Antibody substitutions against a glyoxalase-like domain protein

The target is a glyoxalase-like domain protein from Actinomycetes. The site consists mostly of beta strands, bordered by helix and loop residues, and mixes charged, polar and hydrophobic side chains.

Target sequence: MAIHRMDNIAIVVNDLDHAITFFQALGLELEGRQMVSGEFVDQTLGMSGVRSEIALLHTPDGHSRLELTRYLNPLAQAASGNQPNTLGLHRIMFAVDDIHATIAELRPHGAELLGQVANYEDTYLLCYLRGPAGIIVALAEKIA

Starting antibody Fv: VH: EVTLKESGPALVKPTQTLTLTCTFSGFSLGEGYVLVGWIRQPPGKALEWLANIFYLGLKSYNPSLKNRLTISKDTSKNQVVLTMTNMDPVDTATYYCARGDSFRFAVWGQGTMVTVSS VL: DIQMTQSPSSLSASVGDRVTITCLASEDIKNLLAWYQQKPGKAPKLLIYAASKLASGVPSRFSGSGSGTDYTLTISSLQPEDFATYYCQQYYGSVYTFGGGTKVEIK

The two are predicted to dock like this:
């Protein structure tokens, strides 16, 4: 028995339109959006009467999917913290062709650098951005 | 090869419940991010979306009809079933099922005409 | 609900003509727009998805364009088999909605 792939990562957000716009500006392709509910959702979550709105996006190469989820019932709970050293998910990283152009494209959508664009041994440029729902979005550009 | 075929009664009396079955082959609802949807078209009128059932049993309904619609699947028979309660003559339409690939309806059944009258 | 306003409702054109059909959404639909062709007595057929991507097996004379709220289907050189009604459909909103259709009649 073996796993085959990391199929998707889901992010809970309160503002689905803004989150979609952010990840589209990053370069992901929107597949679709739909209001969902059902007994299976309730069973897998251990909850009752779940209603949510989902959007699916994928990377241009089709290998990675991102799900954005806005909860209508129950309403989303506030995150416990948003610092890089907060226990839990540290970041989601995307490889990009042009890190500075990508940062510029994301700034109108609320992206803020946590630090600066750093150069790793003239092989990669790297930065961390604050993204939707306070998650950290990392960008990496291979330069050599 | 992906195929879908609708089946059910051609005539339904007002207030009765309509049950339509979509029998499909060439795919499984457990494969990828596929869905099966139901769409209807009254004679000479535009298409109207009714409901979707997704690969993980997630369901969505047209809210204007939500209290009347139930969608379910029977994976052992490769079938999706739509029930619609309290039928009225305005519900006279051709009913289609379709496979959705990433939320767009890529492959359609031939449709089944349902007439609602006394 | 996101309303889709499709125009014109009908048109007549000659074989070889360039035909354009427009679809206006009541709000930004993020390019989640499909175009369908429906011939009399037949089920709809997907032509275009994601506003501009051509569905498998669809002739290259069909193309889609637009963004935000304004979308266009273009048939670059109308053929006799293109007589049909064309529908746009948005799949961005929680309720999927279709345009009213455009009937294309070949002279």
């Amino acid at each position: 028995m073996a796993i085959h792939r990391m199929d998707n990562i889901a992010i809970v957000v309160n503002d689905l339109d803004h989150a979609i716009t952010f990840f589209q500006a990053l370069g992901l392709e929107l597949e679709g959006r739909q209001m969902v509910s059902g007994e299976f959702v309730d069973q897998t979550l251990g909850m009752s009467g779940v209603r949510s709105e989902i959007a699916l996006l994928h990377t241009p190469d089709g290998h990675s999917r991102l799900e954005l989820t806005r909860y209508l019932n129950p309403l989303a709970q506030a995150a416990s913290g948003n610092q890089p050293n907060t226990l839990g998910l540290h970041r989601i990283m995307f490889a990009v062709d042009d890190i500075h152009a990508t940062i510029a494209e994301l700034r109108p959508h609320g992206a803020e650098l946590l630090g600066q664009v750093a150069n790793y041994e003239d092989t990669y440029l790297l930065c961390y951005l604050r993204g939707p729902a306070g998650i950290i979005v990392a960008l990496a550009e291979k330069i050599a | 090869e992906v195929t879908l075929k609708e089946s059910g009664p051609a005539l339904v009396k007002p207030t009765q419940t309509l049950t339509l079955t979509c029998t499909f082959s060439g795919f499984s609802l457990g494969e990828g991010y596929v869905l099966v949807g139901w769409i209807r078209q009254p004679p000479g009128k535009a298409l109207e979306w009714l409901a979707n059932i997704f690969y993980l049993g997630l369901k969505s309904y047209n809210p204007s009809l939500k209290n009347r619609l139930t969608i379910s699947k029977d994976t052992s028979k490769n079938q999706v079933v739509l029930t619609m309660t309290n039928m009225d003559p305005v519900d006279t339409a051709t009913y289609y099922c379709a496979r959705g690939d990433s939320f767009r309806f890529a492959v359609w059944g031939q449709g089944t005409m349902v007439t609602v009258s006394s | 609900d996101i309303q889709m306003t499709q125009s014109p409702s009908s048109l007549s054109a000659s074989v070889g003509d360039r035909v354009t059909i427009t679809c206006l959404a009541s709000e930004d639909i993020k390019n989640l727009l499909a175009w369908y062709q429906q011939k009399p007595g037949k089920a709809p057929k997907l032509l275009i998805y994601a506003a501009s991507k051509l569905a498998s097996g669809v002739p290259s004379r069909f193309s889609g364009s637009g963004s935000g709220t304004d979308y266009t289907l273009t048939i670059s050189s109308l053929q006799p088999e293109d007589f049909a009604t064309y529908y746009c459909q948005q799949y961005y909103g929680s309720v999927y909605t279709f345009g009213g259709g455009t009937k294309v009649e070949i002279k």

Numbering runs sequentially along each chain, with the antibody's heavy and light chains called VH and VL. All structures and outcomes here are computed predictions, and none is measured in an assay. Each step modifies the parent, meaning the best design so far.

1. What happens with threonine in place of VH Leu58, a CDR-H2 residue resting against target Val36 and Val41? Predicted binding is improved, and threonine is kept. It only grazes the target from Gln34 to Ser37, while VH Ser60 loses its hydrogen bond to target Gln34. These contacts do not readily explain the gain, though a small polar side chain may suit this spot.

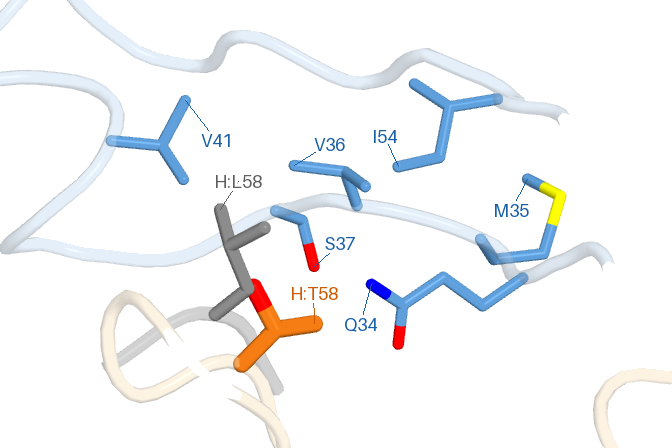
Threonine in place of VH Leu58 near target Val36, Ser37 and Val41, with the old side chain gray, the new one orange and target residues blue. The close-ups each come from a single predicted structure, whose polar contacts are dashed; the discussion ignores those that don't recur across predictions.

2. In CDR-L3, VL Tyr92 hydrogen-bonds to target Asp17 and Arg33 and lies against target Leu30 and Arg33. How does aspartate fare in its place? Predicted affinity rises, and the substitution joins the parent. Aspartate trades those contacts for a salt bridge to target Arg33, suggesting that charge pairing is worth more here than aromatic packing.

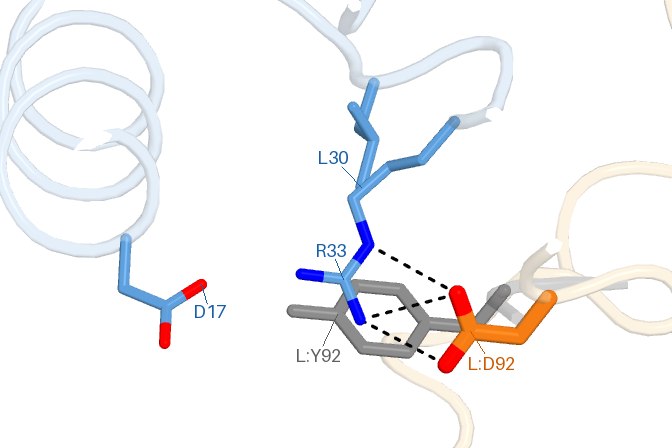
Aspartate in place of VL Tyr92, with target Asp17, Leu30 and Arg33.

3. VH Gly32, in CDR-H1, has no lasting contact with the target. What does proline do in its place? It is predicted to boost binding and is carried forward. Proline brushes target Asp7, while VL Tyr96 and the backbone of VL Gly93 gain hydrogen bonds to target Gln34. Because proline restricts backbone motion, it may steady the loop in a useful shape.

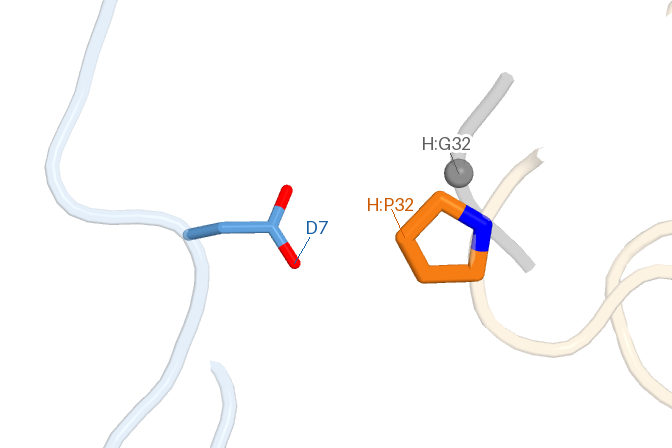
Proline in place of VH Gly32, with target Asp7.

4. What follows from histidine in place of VH Tyr33 together with leucine in place of VH Phe54? The CDR-H1 tyrosine touches target Asn8, Ile54, Leu56 and Arg65 and hydrogen-bonds to target Glu67; the CDR-H2 phenylalanine meets target Gln34, Val36 and Ile54. Predicted affinity falls sharply, so the parent stays. Histidine retains only target Leu56 and Arg65, and leucine only target Gln34. Lost packing is the likely cause, but this step cannot divide the cost between them.

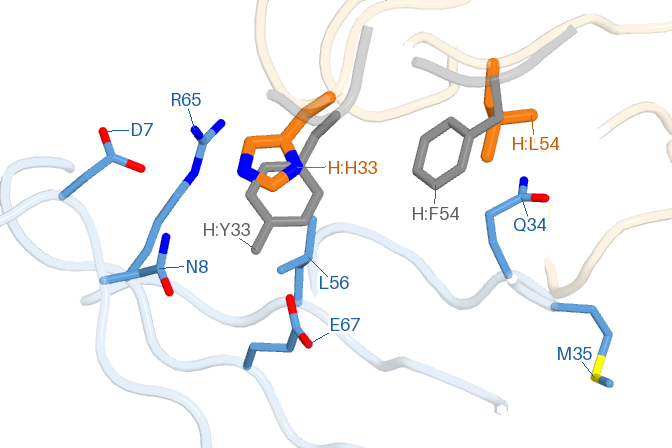
Histidine and leucine in place of VH Tyr33 and Phe54, with target Asn8, Gln34, Leu56, Arg65 and Glu67.

5. VH Leu56, in CDR-H2, leans on target Val41. Does isoleucine in its place matter? Predicted binding is essentially unchanged, and leucine remains. Isoleucine reaches target Val36, Phe40 and Val41, but VH Phe54 loses touch with that same Val36, so the changes may cancel.

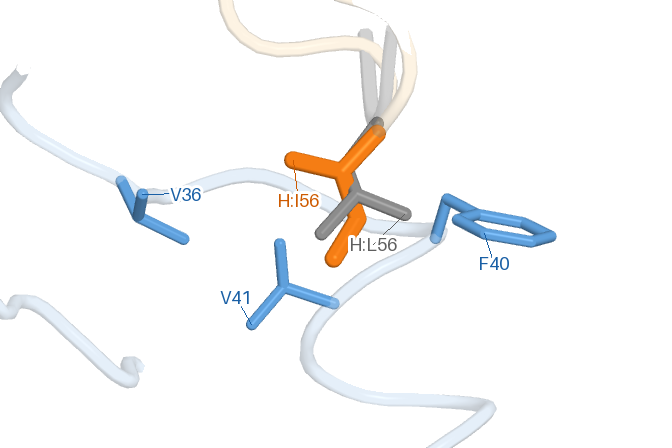
Isoleucine in place of VH Leu56, with target Val36, Phe40 and Val41.

6. What about asparagine in place of VL Leu32 plus arginine in place of VL Ser94? The CDR-L1 leucine covers target Leu30, Glu31 and Gly32; the CDR-L3 serine hydrogen-bonds to target Gln34 and the backbone of target Met35. This variant is a far poorer predicted binder and is set aside. Asparagine touches only target Leu30, and arginine lies against target Met35 without serine's bonds. VL Gly93 also loses its backbone bonds to target Arg33 and Gln34. Either substitution, or both, could be responsible.

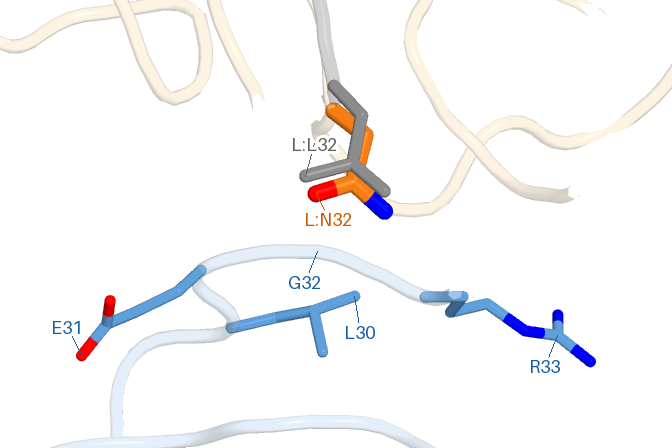
Asparagine in place of VL Leu32, with target Leu30, Glu31, Gly32 and Arg33.

7. VH Tyr33 spans target Asn8, Ile54, Leu56, Arg65 and Glu67. What is the effect of valine in its place? Predicted binding is reduced, and tyrosine stays. Valine touches just target Leu56 and Arg65, and nearby VH Phe54 and VH Leu56 lose packing too. It is probably too short for this space, and its side chain cannot hydrogen-bond.

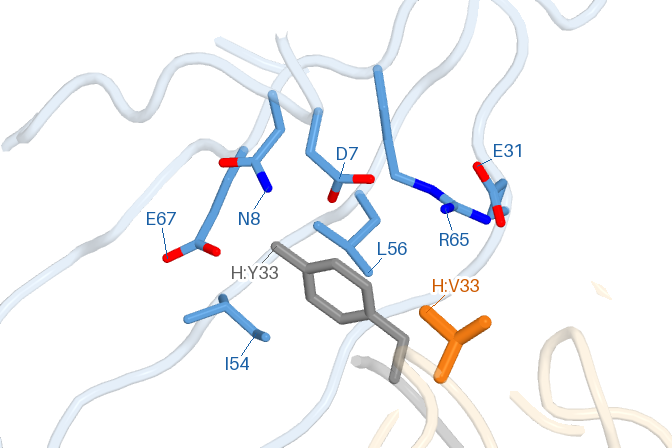
Valine in place of VH Tyr33, with target Asn8, Ile54, Leu56, Arg65 and Glu67.

8. How does histidine alone do in place of VH Tyr33, given tyrosine's broad packing and bond to target Glu67? It underperforms in silico and is dropped. Histidine preserves that bond but packs only against target Leu56, so the bond apparently cannot stand in for tyrosine's reach. The loss is milder than in step 4, implying that leucine at VH 54 adds its own cost there.

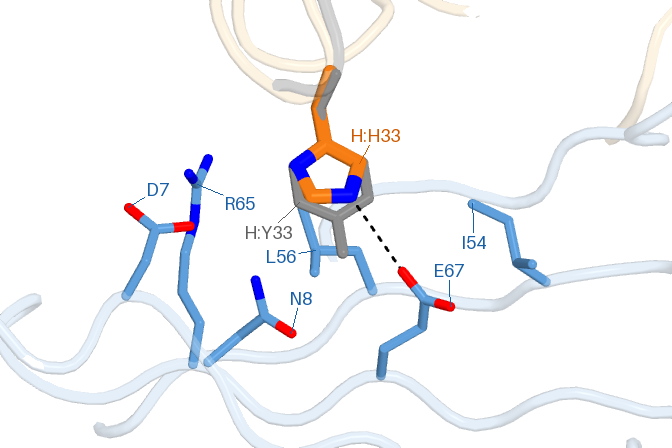
Histidine in place of VH Tyr33, with target Asn8, Ile54, Leu56, Arg65 and Glu67.

9. In CDR-H2, VH Leu56 touches target Val41, while VH Gly57 has no steady partner. What comes of isoleucine in place of the leucine and aspartate in place of the glycine? The pair outperforms the parent in silico, and both are kept. Isoleucine again meets target Val36, Phe40 and Val41, and aspartate skims that Phe40. VH Pro32 settles against target Asp7, and VH Tyr33 gains a hydrogen bond to target Asn8. Since isoleucine alone is neutral in step 5, aspartate seems to matter, by itself or with isoleucine, perhaps by adjusting the loop.

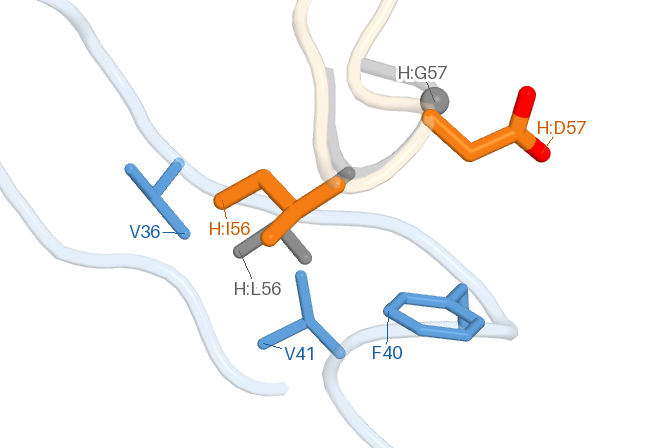
Isoleucine and aspartate in place of VH Leu56 and Gly57, with target Val36, Phe40 and Val41.

10. In this parent, VH Thr58 sits against target Val36 and Ser37 and hydrogen-bonds to the latter's backbone. What does valine in its place bring? It is predicted to diminish binding, so threonine remains. Valine contacts only target Val36, and both VH Phe103 and VL Gly93 lose contacts with target Gln34. As valine is close to threonine in shape, the missing hydroxyl is the likely reason.

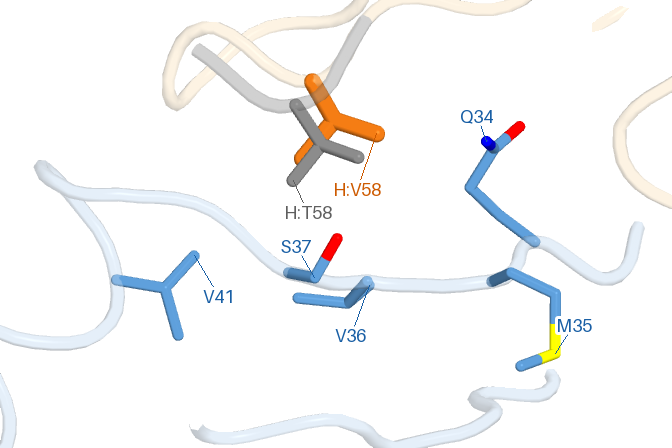
Valine in place of VH Thr58, with target Gln34, Val36 and Ser37.

11. VH Ile56 nestles against target Val36, Phe40 and Val41. How does this hydrophobic patch receive tyrosine in its place? Predicted affinity falls, and isoleucine stays. Tyrosine keeps target Val36 and Phe40 but misses Val41, suggesting that a flat, bulky ring fits less well than a branched aliphatic side chain.

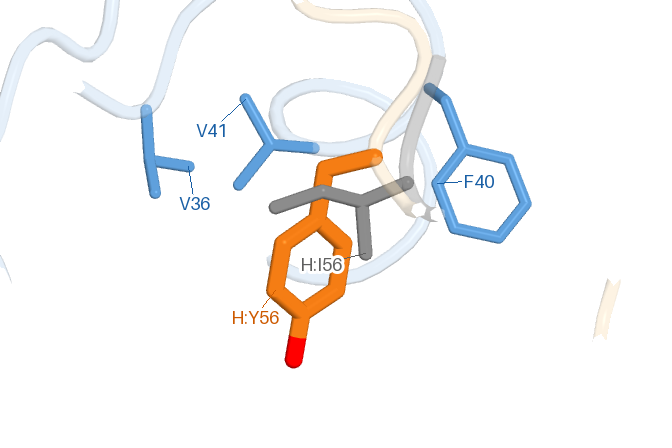
Tyrosine in place of VH Ile56, with target Val36, Phe40 and Val41.

12. VL Gly93, in CDR-L3, uses its backbone to hydrogen-bond with target Arg33 and Gln34. What changes with isoleucine in its place? Predicted binding is about the same, and the parent keeps glycine. Isoleucine holds the bond to target Arg33 and adds packing against target Arg33, Met35 and Glu53. However, both this position and VL Tyr96 lose their bonds to target Gln34, which may offset the extra packing.

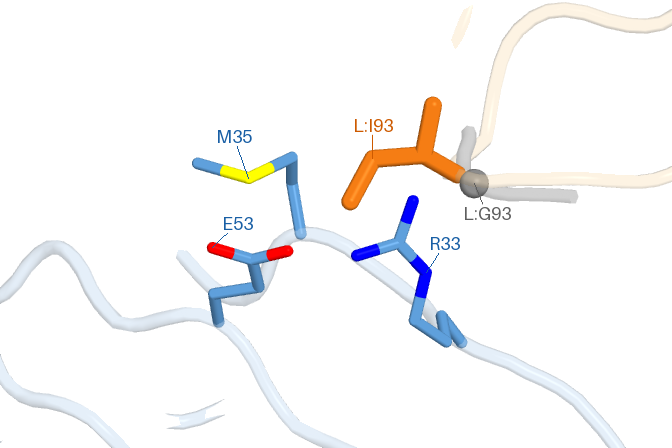
Isoleucine in place of VL Gly93, with target Arg33, Met35 and Glu53.

13. VL Lys30, in CDR-L1, lies along target Leu30 and Arg33, bringing two positive charges close. Where does asparagine in its place lead? Predicted affinity holds roughly level, and lysine remains. Asparagine makes only glancing contact with those residues, so relief from repulsion may be balanced by lost packing.

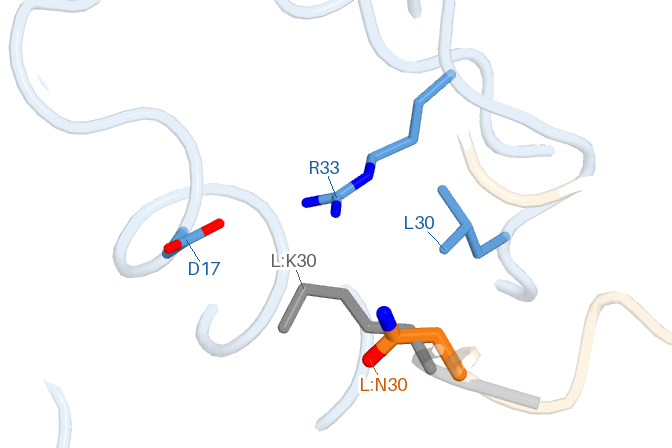
Asparagine in place of VL Lys30, with target Asp17, Leu30 and Arg33.

14. What results from isoleucine in place of VH Thr58, which touches target Val36 and bonds to the backbone of target Ser37? Predicted binding is greatly reduced, and threonine stays. Isoleucine meets target Val36 and Val41, as the starting leucine does, but forms no such bond. VH Tyr33, Ile56 and Phe103 each lose some packing as well. Extra bulk probably compounds the loss of the hydroxyl.

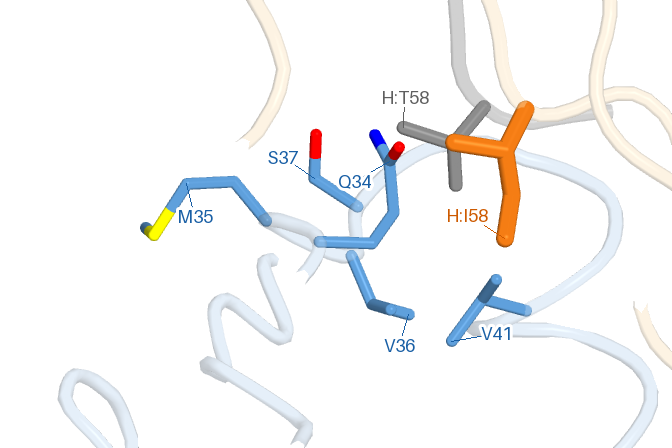
Isoleucine in place of VH Thr58, with target Val36, Ser37 and Val41.

15. VH Phe54 now rests on target Gln34 and Ile54. How does isoleucine perform in place of this phenylalanine? The variant is a poorer predicted binder and is not kept. The new side chain scarcely reaches target Gln34, VH Tyr33 loses its bond to target Asn8, and VH Pro32 and Phe103 lose packing. Together with step 4, this suggests that the ring fills a space that smaller aliphatic side chains cannot.

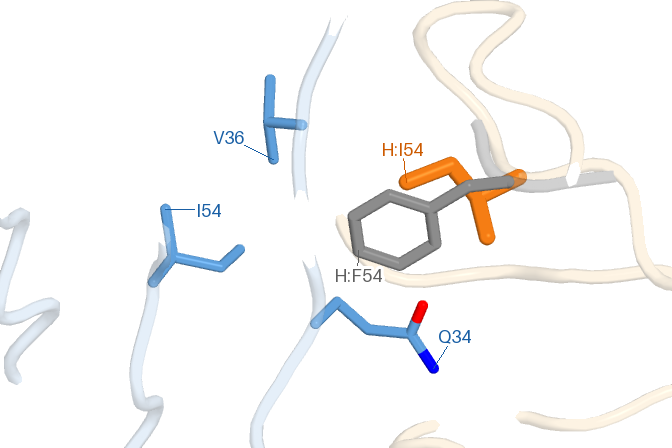
Isoleucine in place of VH Phe54, with target Gln34, Val36 and Ile54.

The best design overall comes from step 9 and carries VH Pro32, Ile56, Asp57 and Thr58 with VL Asp92. It is a far better predicted binder than the start, and its interface is modelled with confidence.

Final sequence: VH: EVTLKESGPALVKPTQTLTLTCTFSGFSLGEPYVLVGWIRQPPGKALEWLANIFYIDTKSYNPSLKNRLTISKDTSKNQVVLTMTNMDPVDTATYYCARGDSFRFAVWGQGTMVTVSS VL: DIQMTQSPSSLSASVGDRVTITCLASEDIKNLLAWYQQKPGKAPKLLIYAASKLASGVPSRFSGSGSGTDYTLTISSLQPEDFATYYCQQYDGSVYTFGGGTKVEIK

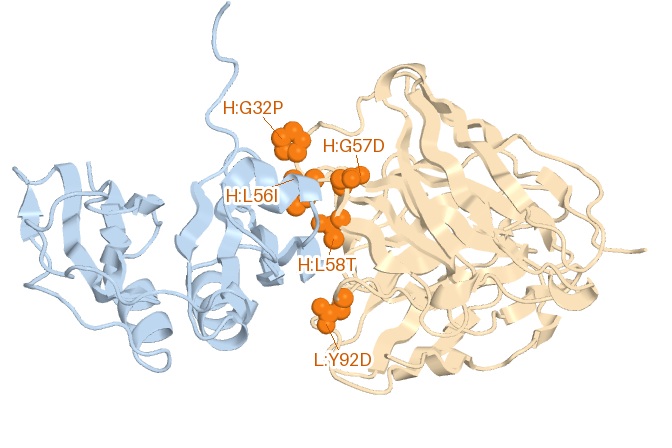
The whole final complex, with the target pale blue, the binder pale orange and side chains that differ from the start as orange spheres.

On VH, the predictions favor large aromatic side chains over the target's strands: tyrosine at 33, bonding to target Asn8 and Glu67, and phenylalanine at 54. They prefer a branched aliphatic residue at VH 56, facing target Val36, Phe40 and Val41, and the small, hydroxyl-bearing threonine at VH 58 for the backbone of target Ser37. VH Pro32 and Asp57 appear to help despite little direct contact, possibly through loop shape.

On VL, they favor aspartate at 92 opposite target Arg33, and retaining Leu32 and Ser94, which are tested only together. Target Glu31 also engages VH Ser102 and Phe103, and target Glu29 pairs with VL Lys53, though no step varies those positions. The predictions argue against shrinking VH 33 or 54, putting tyrosine at VH 56, or using a purely hydrophobic side chain at VH 58, and they show no benefit from added packing that costs hydrogen bonds to target Gln34.